Designing a minibinder against Protein yippee-like

The target was Protein yippee-like, from a eukaryote.

Target sequence: MVKTFQHYLGSECHRTYSCVHCRAHLAGHTDLISKSFQGSQGRAYLFNEVVNVDSGIPQERLLLTGMHAVSDIHCKCCKTTLGWKYERAYENSQKYKEGKFIIELIHMIKDNGWS

Starting binder sequence: SLAEELAKMSPKELVRFIEELIEELRDALRRYKAGEISEDEAFDIVEIGAITILLLAAIEDKEVRKKMEELSEVLVKHFNVNIEVPKPKHQ

Predicted starting complex, target first:
Amino acid sequence: MVKTFQHYLGSECHRTYSCVHCRAHLAGHTDLISKSFQGSQGRAYLFNEVVNVDSGIPQERLLLTGMHAVSDIHCKCCKTTLGWKYERAYENSQKYKEGKFIIELIHMIKDNGWS
Amino acid sequence: SLAEELAKMSPKELVRFIEELIEELRDALRRYKAGEISEDEAFDIVEIGAITILLLAAIEDKEVRKKMEELSEVLVKHFNVNIEVPKPKHQ
């Protein structure tokens, strides 16, 4: 028996975000944590998990919220750079991001399961 | 910011904050099911709930952690959010 009740927000359990360039599946809506993030080119969403991405080498980068170590992520299919994975946050207030991913809205489309 | 506000709160204040957030989530669920608010409007509260759990991951106060578990249960069960209360990172 599935422990998760998936009927409360319509058919949301299958709602996906896909790469706007090649339509590869990138993330499910159930993994969306926050819509209030910022990438290098505009607004970004923070996800708990993503798929069909390759990670680059971790690099230290000074972001608006302080120093982080991030790995750029790109679509495994079309190689478009999508955002980054937070490898480490040096400020305690930012450590909740560690292990999470951002993908910029300009690279995503709502693909399956949306009303 | 939410992180700065939570950092200033005592354990008692944190319990109250989380209790109020759970009530806001229950109200949002009712209104969404009734067609009174959009999914995006409901997600605004869901996002605050999820980030609150993540921001308080290291807290050891037993009453606060109990309320975090209650908040997580509401998020998972009623909003289908993939989240759980993290265990403290260093034992």

Every structure and every effect on binding described here came from computational prediction, and none was measured.

Round 1. The substitution A58G, in the loop after the binder's helix 3, was predicted to be beneficial. Neither alanine nor glycine made steady contact with the target, so the contacts did not explain the gain. Glycine allows backbone angles that other residues disfavor, which may have suited the loop. A58G entered the working design.

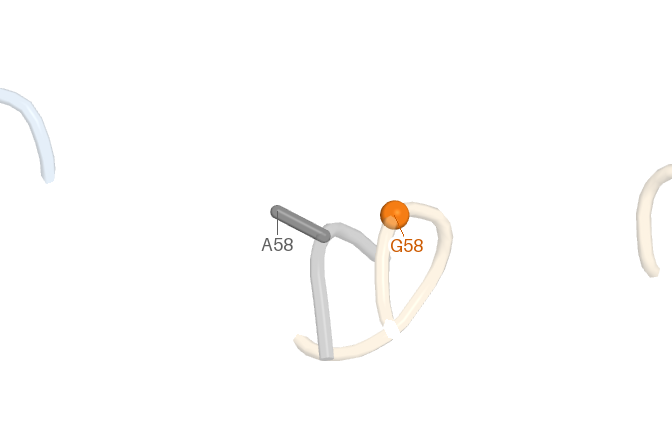
A58G, with no target residue near enough to draw; in the close-ups, old side chains are gray, new ones orange and target residues blue. Throughout, dashed lines are the polar contacts of just the one model drawn; the discussion ignores those that don't recur across predictions.

Round 2. E84R, in the loop near the binder's C-terminus, was predicted to be neutral. It reversed a charge, but neither side chain had a steady partner on the target. The working design kept E84.

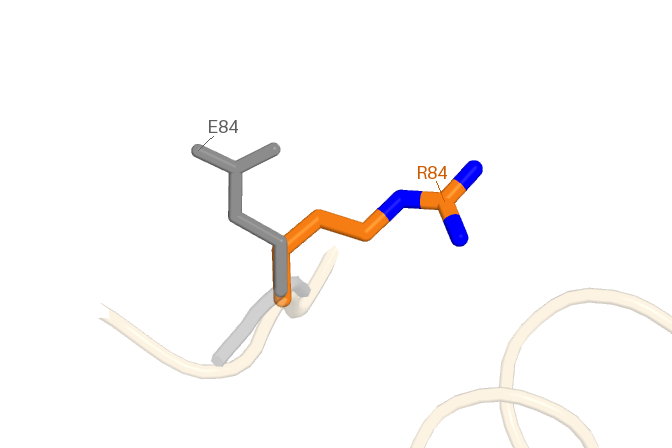
E84R, with the old binder laid onto the new pose and no target residue within drawing range.

Round 3. L54H, on helix 3, was expected to reduce affinity sharply. The leucine had rested against target I33, Y96 and K100, and with histidine the binder could no longer be placed with confidence. A polar ring was probably a poor replacement for an aliphatic side chain on this largely hydrophobic patch. L54 stayed.

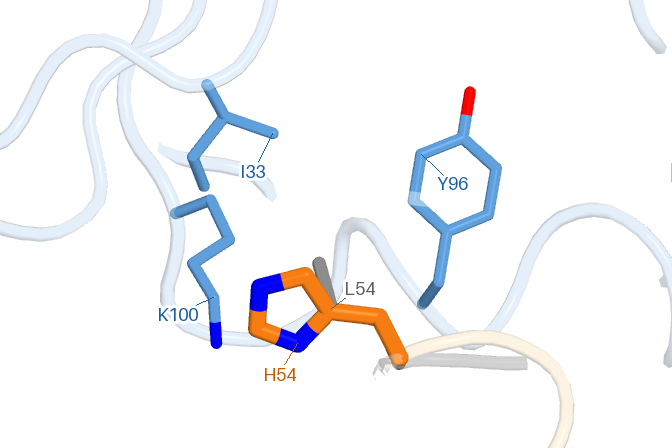
L54H beside target I33, Y96 and K100.

Round 4. F43Y, also on helix 3, was predicted to be strongly deleterious. The phenylalanine had packed against target L32 and K35, whereas the tyrosine variant yielded no reliable complex. The only difference was a hydroxyl group, which suggested that the site lacked either room or a hydrogen-bond partner for it. The working design retained F43.

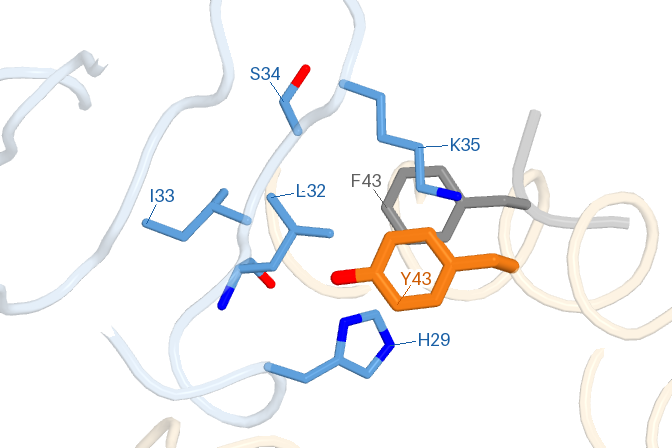
F43Y with target H29, L32, I33, S34 and K35.

Round 5. L55I, on helix 3, was predicted to boost binding. Both isomers leaned on target Y96, but the binder shifted, and F79 on its helix 4 came into contact with target L9. Moving the branch closer to the backbone may have reseated the helix and so improved the fit elsewhere. L55I was carried forward.

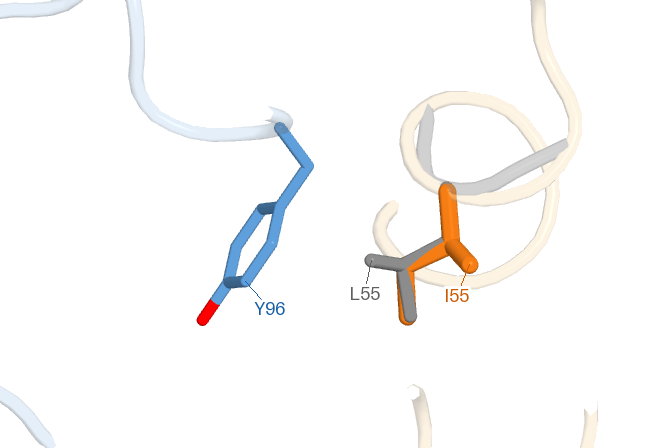
L55I next to target Y96, with the old binder laid onto the new pose.

Round 6. K67R on helix 4, combined with E84R, was expected to leave affinity about the same. Neither position engaged the target steadily, before or after. A backbone hydrogen bond appeared between binder N82 and target N48, but it brought no clear benefit, and neither substitution was kept.

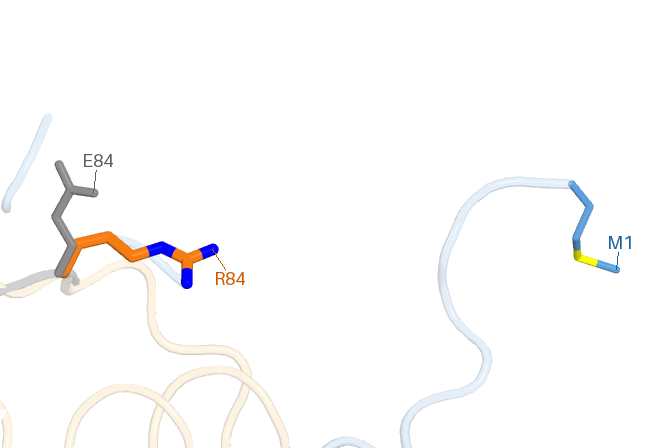
E84R and target M1.

Round 7. For E23A, on helix 2, the predicted effect was neutral. The binder settled in a different position, yet neither glutamate nor alanine had a lasting contact with the target. This charge appeared dispensable, and the working design was unchanged.

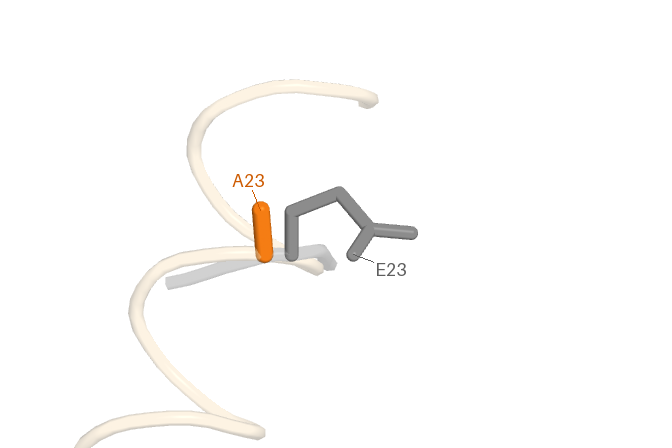
E23A, with no target residue close enough to show.

Round 8. K67R together with V81D, in the loop after helix 4, was predicted to diminish binding severely. V81 had only grazed target T30 and K67 had no steady contact, yet the variant lost any dependable binding mode. Because K67R had been tolerated in round 6, the aspartate was the likelier cause, perhaps by putting a charge where the loop needed a nonpolar group. It was not tested alone, and both were dropped.

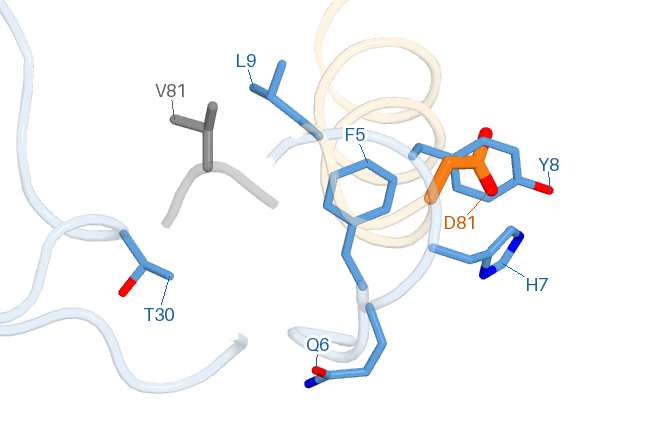
V81D near target F5, Y8, L9 and T30, with the variant laid onto the earlier design's pose.

Round 9. F43L was expected to reduce affinity greatly. The ring now lay against target L32, I33 and K35, and with leucine the placement of the binder became uncertain. Taken with round 4, this suggested that the site needed a broad, flat, nonpolar side chain, and that hydrophobicity alone was not enough. F43 remained.

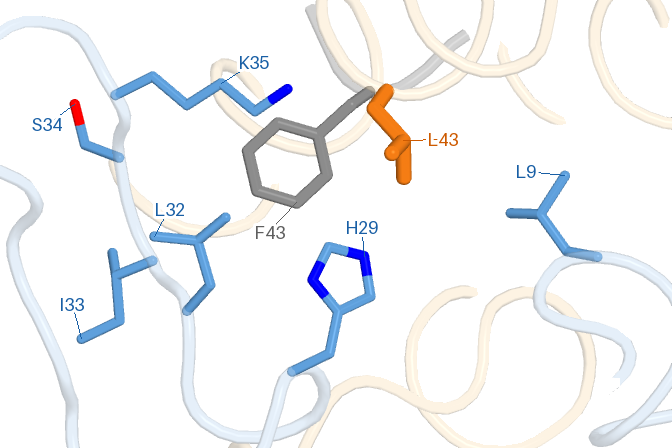
F43L among target L9, H29, L32, I33, S34 and K35.

Round 10. A large loss of binding was predicted for N80V, in the loop after helix 4. The asparagine had packed against target T30, and the valine variant gave no trustworthy arrangement of the two proteins. Asparagine readily adopts turn conformations that beta-branched valine resists, so the cause may have been loop shape more than the contact itself. The substitution was set aside.

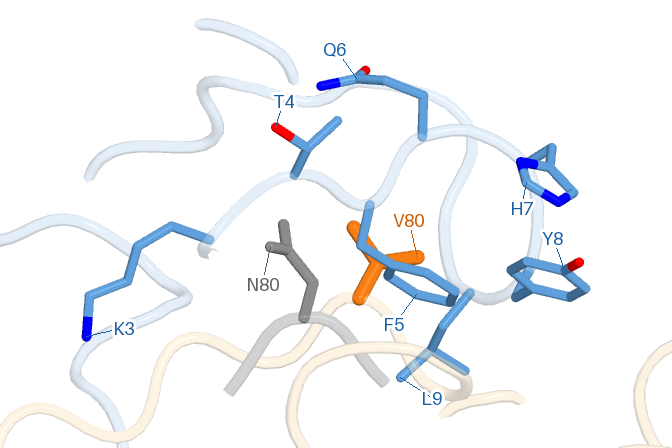
N80V near target residues K3 through L9, with the variant laid onto the earlier design's pose.

Round 11. E5K on helix 1 and A50I on helix 3 were together expected to enhance affinity. Position 5 had no steady target contact with either charge. A50 had only brushed target I33, whereas the larger isoleucine packed against it. Filling that hydrophobic gap was a plausible explanation, although neither substitution was tried alone. Binder N80 lost its contact with target T30, which supported the idea that this contact was not essential. Both substitutions joined the working design.

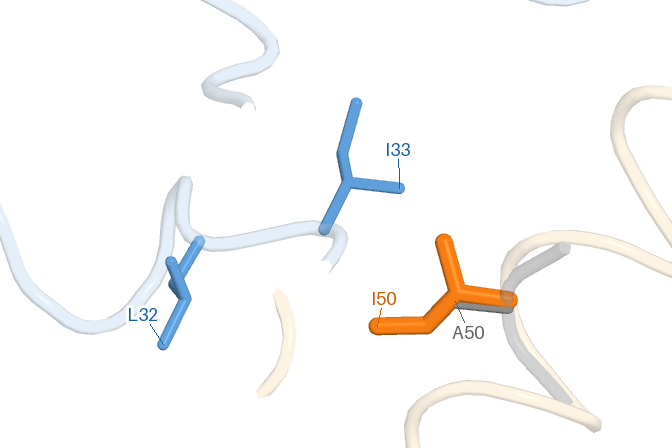
A50I beside target L32 and I33.

Round 12. D40Y on helix 3, paired with V81N, was predicted to be highly deleterious. D40 had formed a salt bridge with target K35. The tyrosine instead packed against that lysine and made a backbone hydrogen bond with it, and the binder shifted. N81, like the valine, only skimmed target T30. The lost charge pair, the more polar loop residue or both could have been responsible, and neither substitution was adopted.

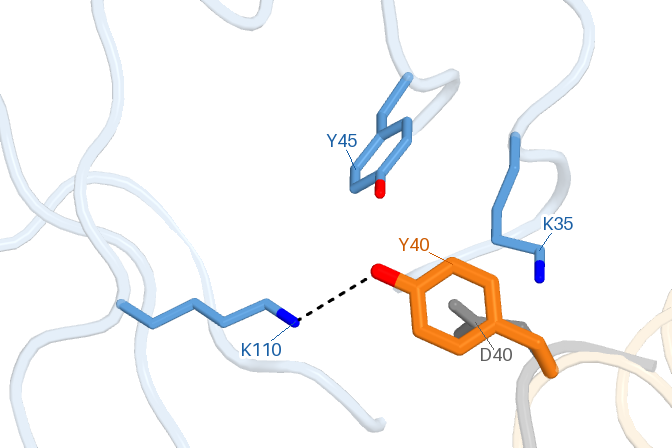
D40Y with target K35, Y45 and K110.

Round 13. E47Q on helix 3, with N82D in the C-terminal loop, was predicted to diminish binding drastically. E47 had packed against target S34 and hydrogen-bonded to S34, S36 and the backbone of K35. N82 had lain against target T30, bonded to it backbone to backbone, and also hydrogen-bonded to D31. The variant could not be positioned reliably. Glutamine is a weaker acceptor than glutamate, and an aspartate could repel target D31, so either substitution might have done the damage. Both were discarded.

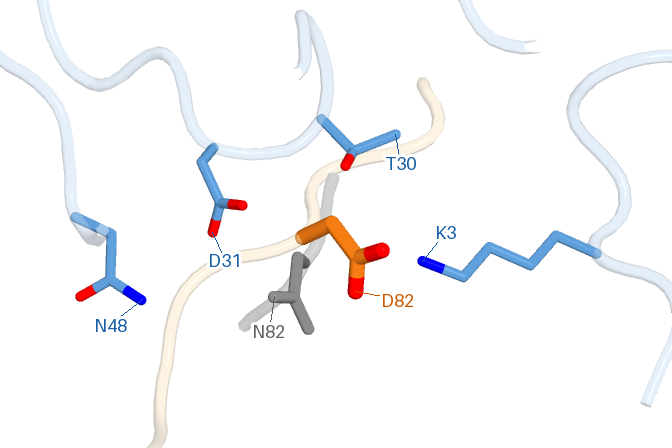
N82D near target K3, T30, D31 and N48, with the variant laid onto the earlier design's pose.

Round 14. I51G, on helix 3, was expected to reduce affinity substantially. The isoleucine had packed against target Y96, while glycine made no steady contact, and binder L54 also lost touch with target K100. Removing the side chain probably left a hole in the hydrophobic patch, and glycine may have loosened the helix as well. I51 was retained.

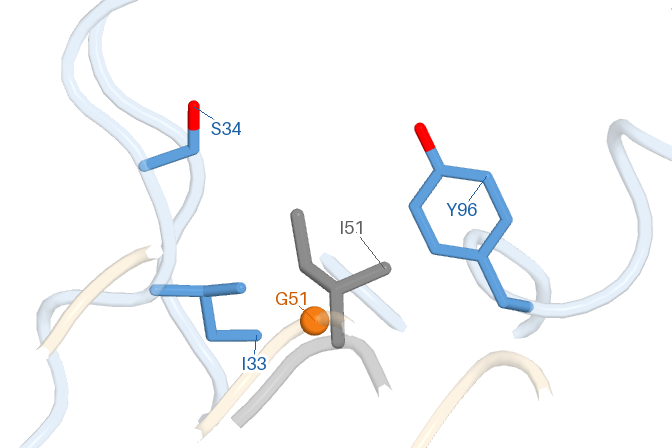
I51G with target I33, S34 and Y96.

Round 15. F43L, now in the working design from round 11, was predicted to be strongly deleterious. Where phenylalanine had covered target L32, I33 and K35, leucine made only glancing contact with H29 and K35. The binder moved, and its E47 lost the hydrogen bonds to target S36 and the K35 backbone. The ring therefore seemed to hold the neighboring polar contacts in register, and it stayed.

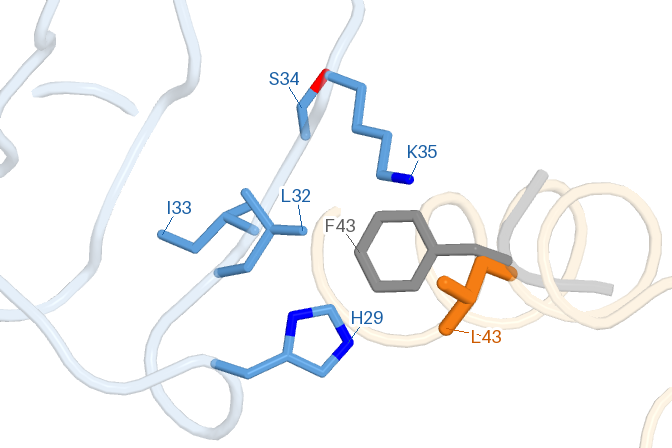
F43L alongside target H29, L32, I33, S34 and K35.

Round 16. For E39A on helix 3 combined with N82M, the prediction was a steep fall in binding. E39 had formed a salt bridge with target R15, and N82 had engaged T30 and D31. No credible complex emerged for the variant. Alanine cannot pair with arginine, and methionine lacks asparagine's hydrogen-bonding amide, but their effects could not be separated. The working design took neither.

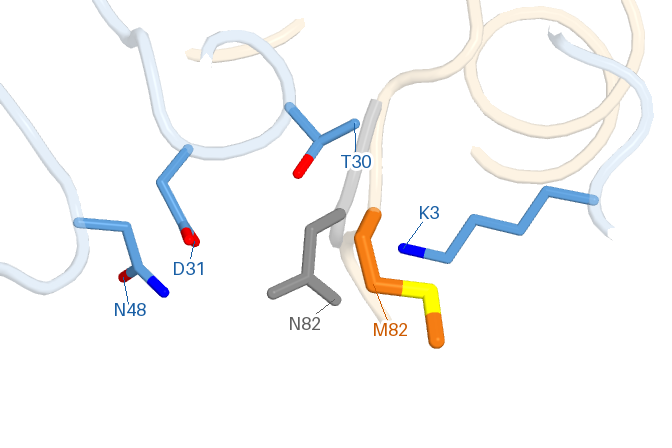
N82M near target K3, T30, D31 and N48, with the variant laid onto the earlier design's pose.

Round 17. D40E was predicted to diminish binding. Although the charge was preserved, the salt bridge with target K35 gave way to a marginal contact. The extra methylene probably carried the carboxylate out of position, so length seemed to matter as well as charge. D40 was kept.

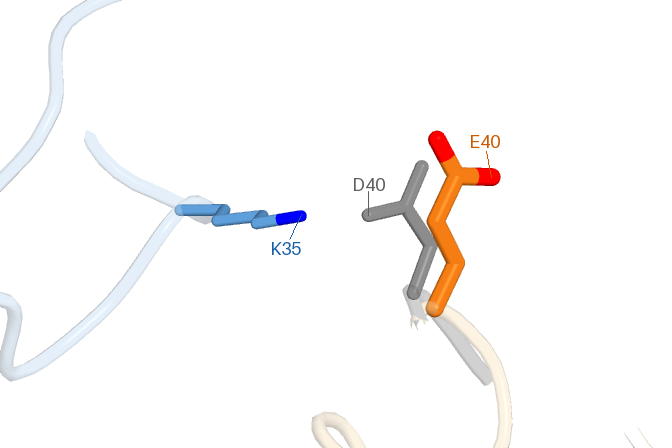
D40E and target K35.

Round 18. Y32V, on helix 2, was predicted to be neutral. The tyrosine had rested on target L9, and valine had no steady contact. That interaction apparently contributed little, and the working design kept Y32.

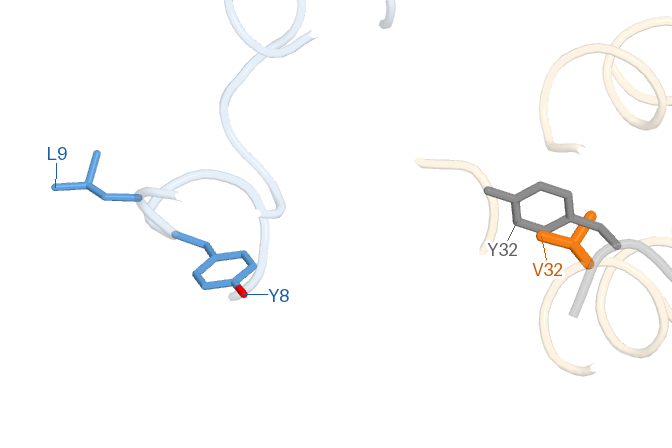
Y32V near target Y8 and L9.

The best design overall was the working design from round 11, carrying E5K, A50I, L55I and A58G. It was predicted to bind far better than the starting design, with a confidently modelled interface.

Final binder sequence: SLAEKLAKMSPKELVRFIEELIEELRDALRRYKAGEISEDEAFDIVEIGIITILILAGIEDKEVRKKMEELSEVLVKHFNVNIEVPKPKHQ

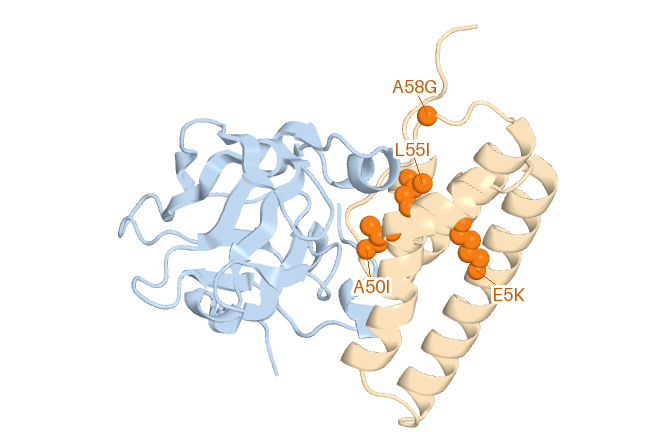
The final complex, with the target pale blue, the binder pale orange and the side chains that differ from the start as orange spheres.

For this target, the predictions favored an interface carried by the binder's helix 3. They favored phenylalanine at 43 against target L32, I33 and K35, and branched aliphatic side chains at 50, 51, 54 and 55 over the patch formed by target I33 and Y96. Beside that core, they favored a short aspartate at 40 for target K35. Binder E39 facing target R15, E47 facing S34 through S36, and N82 facing T30 and D31 also looked worth preserving, though each was changed only as part of a pair.

The predictions argued against tyrosine or leucine at 43, glycine at 51, histidine at 54 and glutamate at 40. They also urged caution in the loop from 80 to 82, where every variant tried was expected to bind much more weakly. Binder positions 23, 32, 67 and 84 tolerated the substitutions tested, and glycine was preferred to alanine at 58 despite making no steady contact with the target.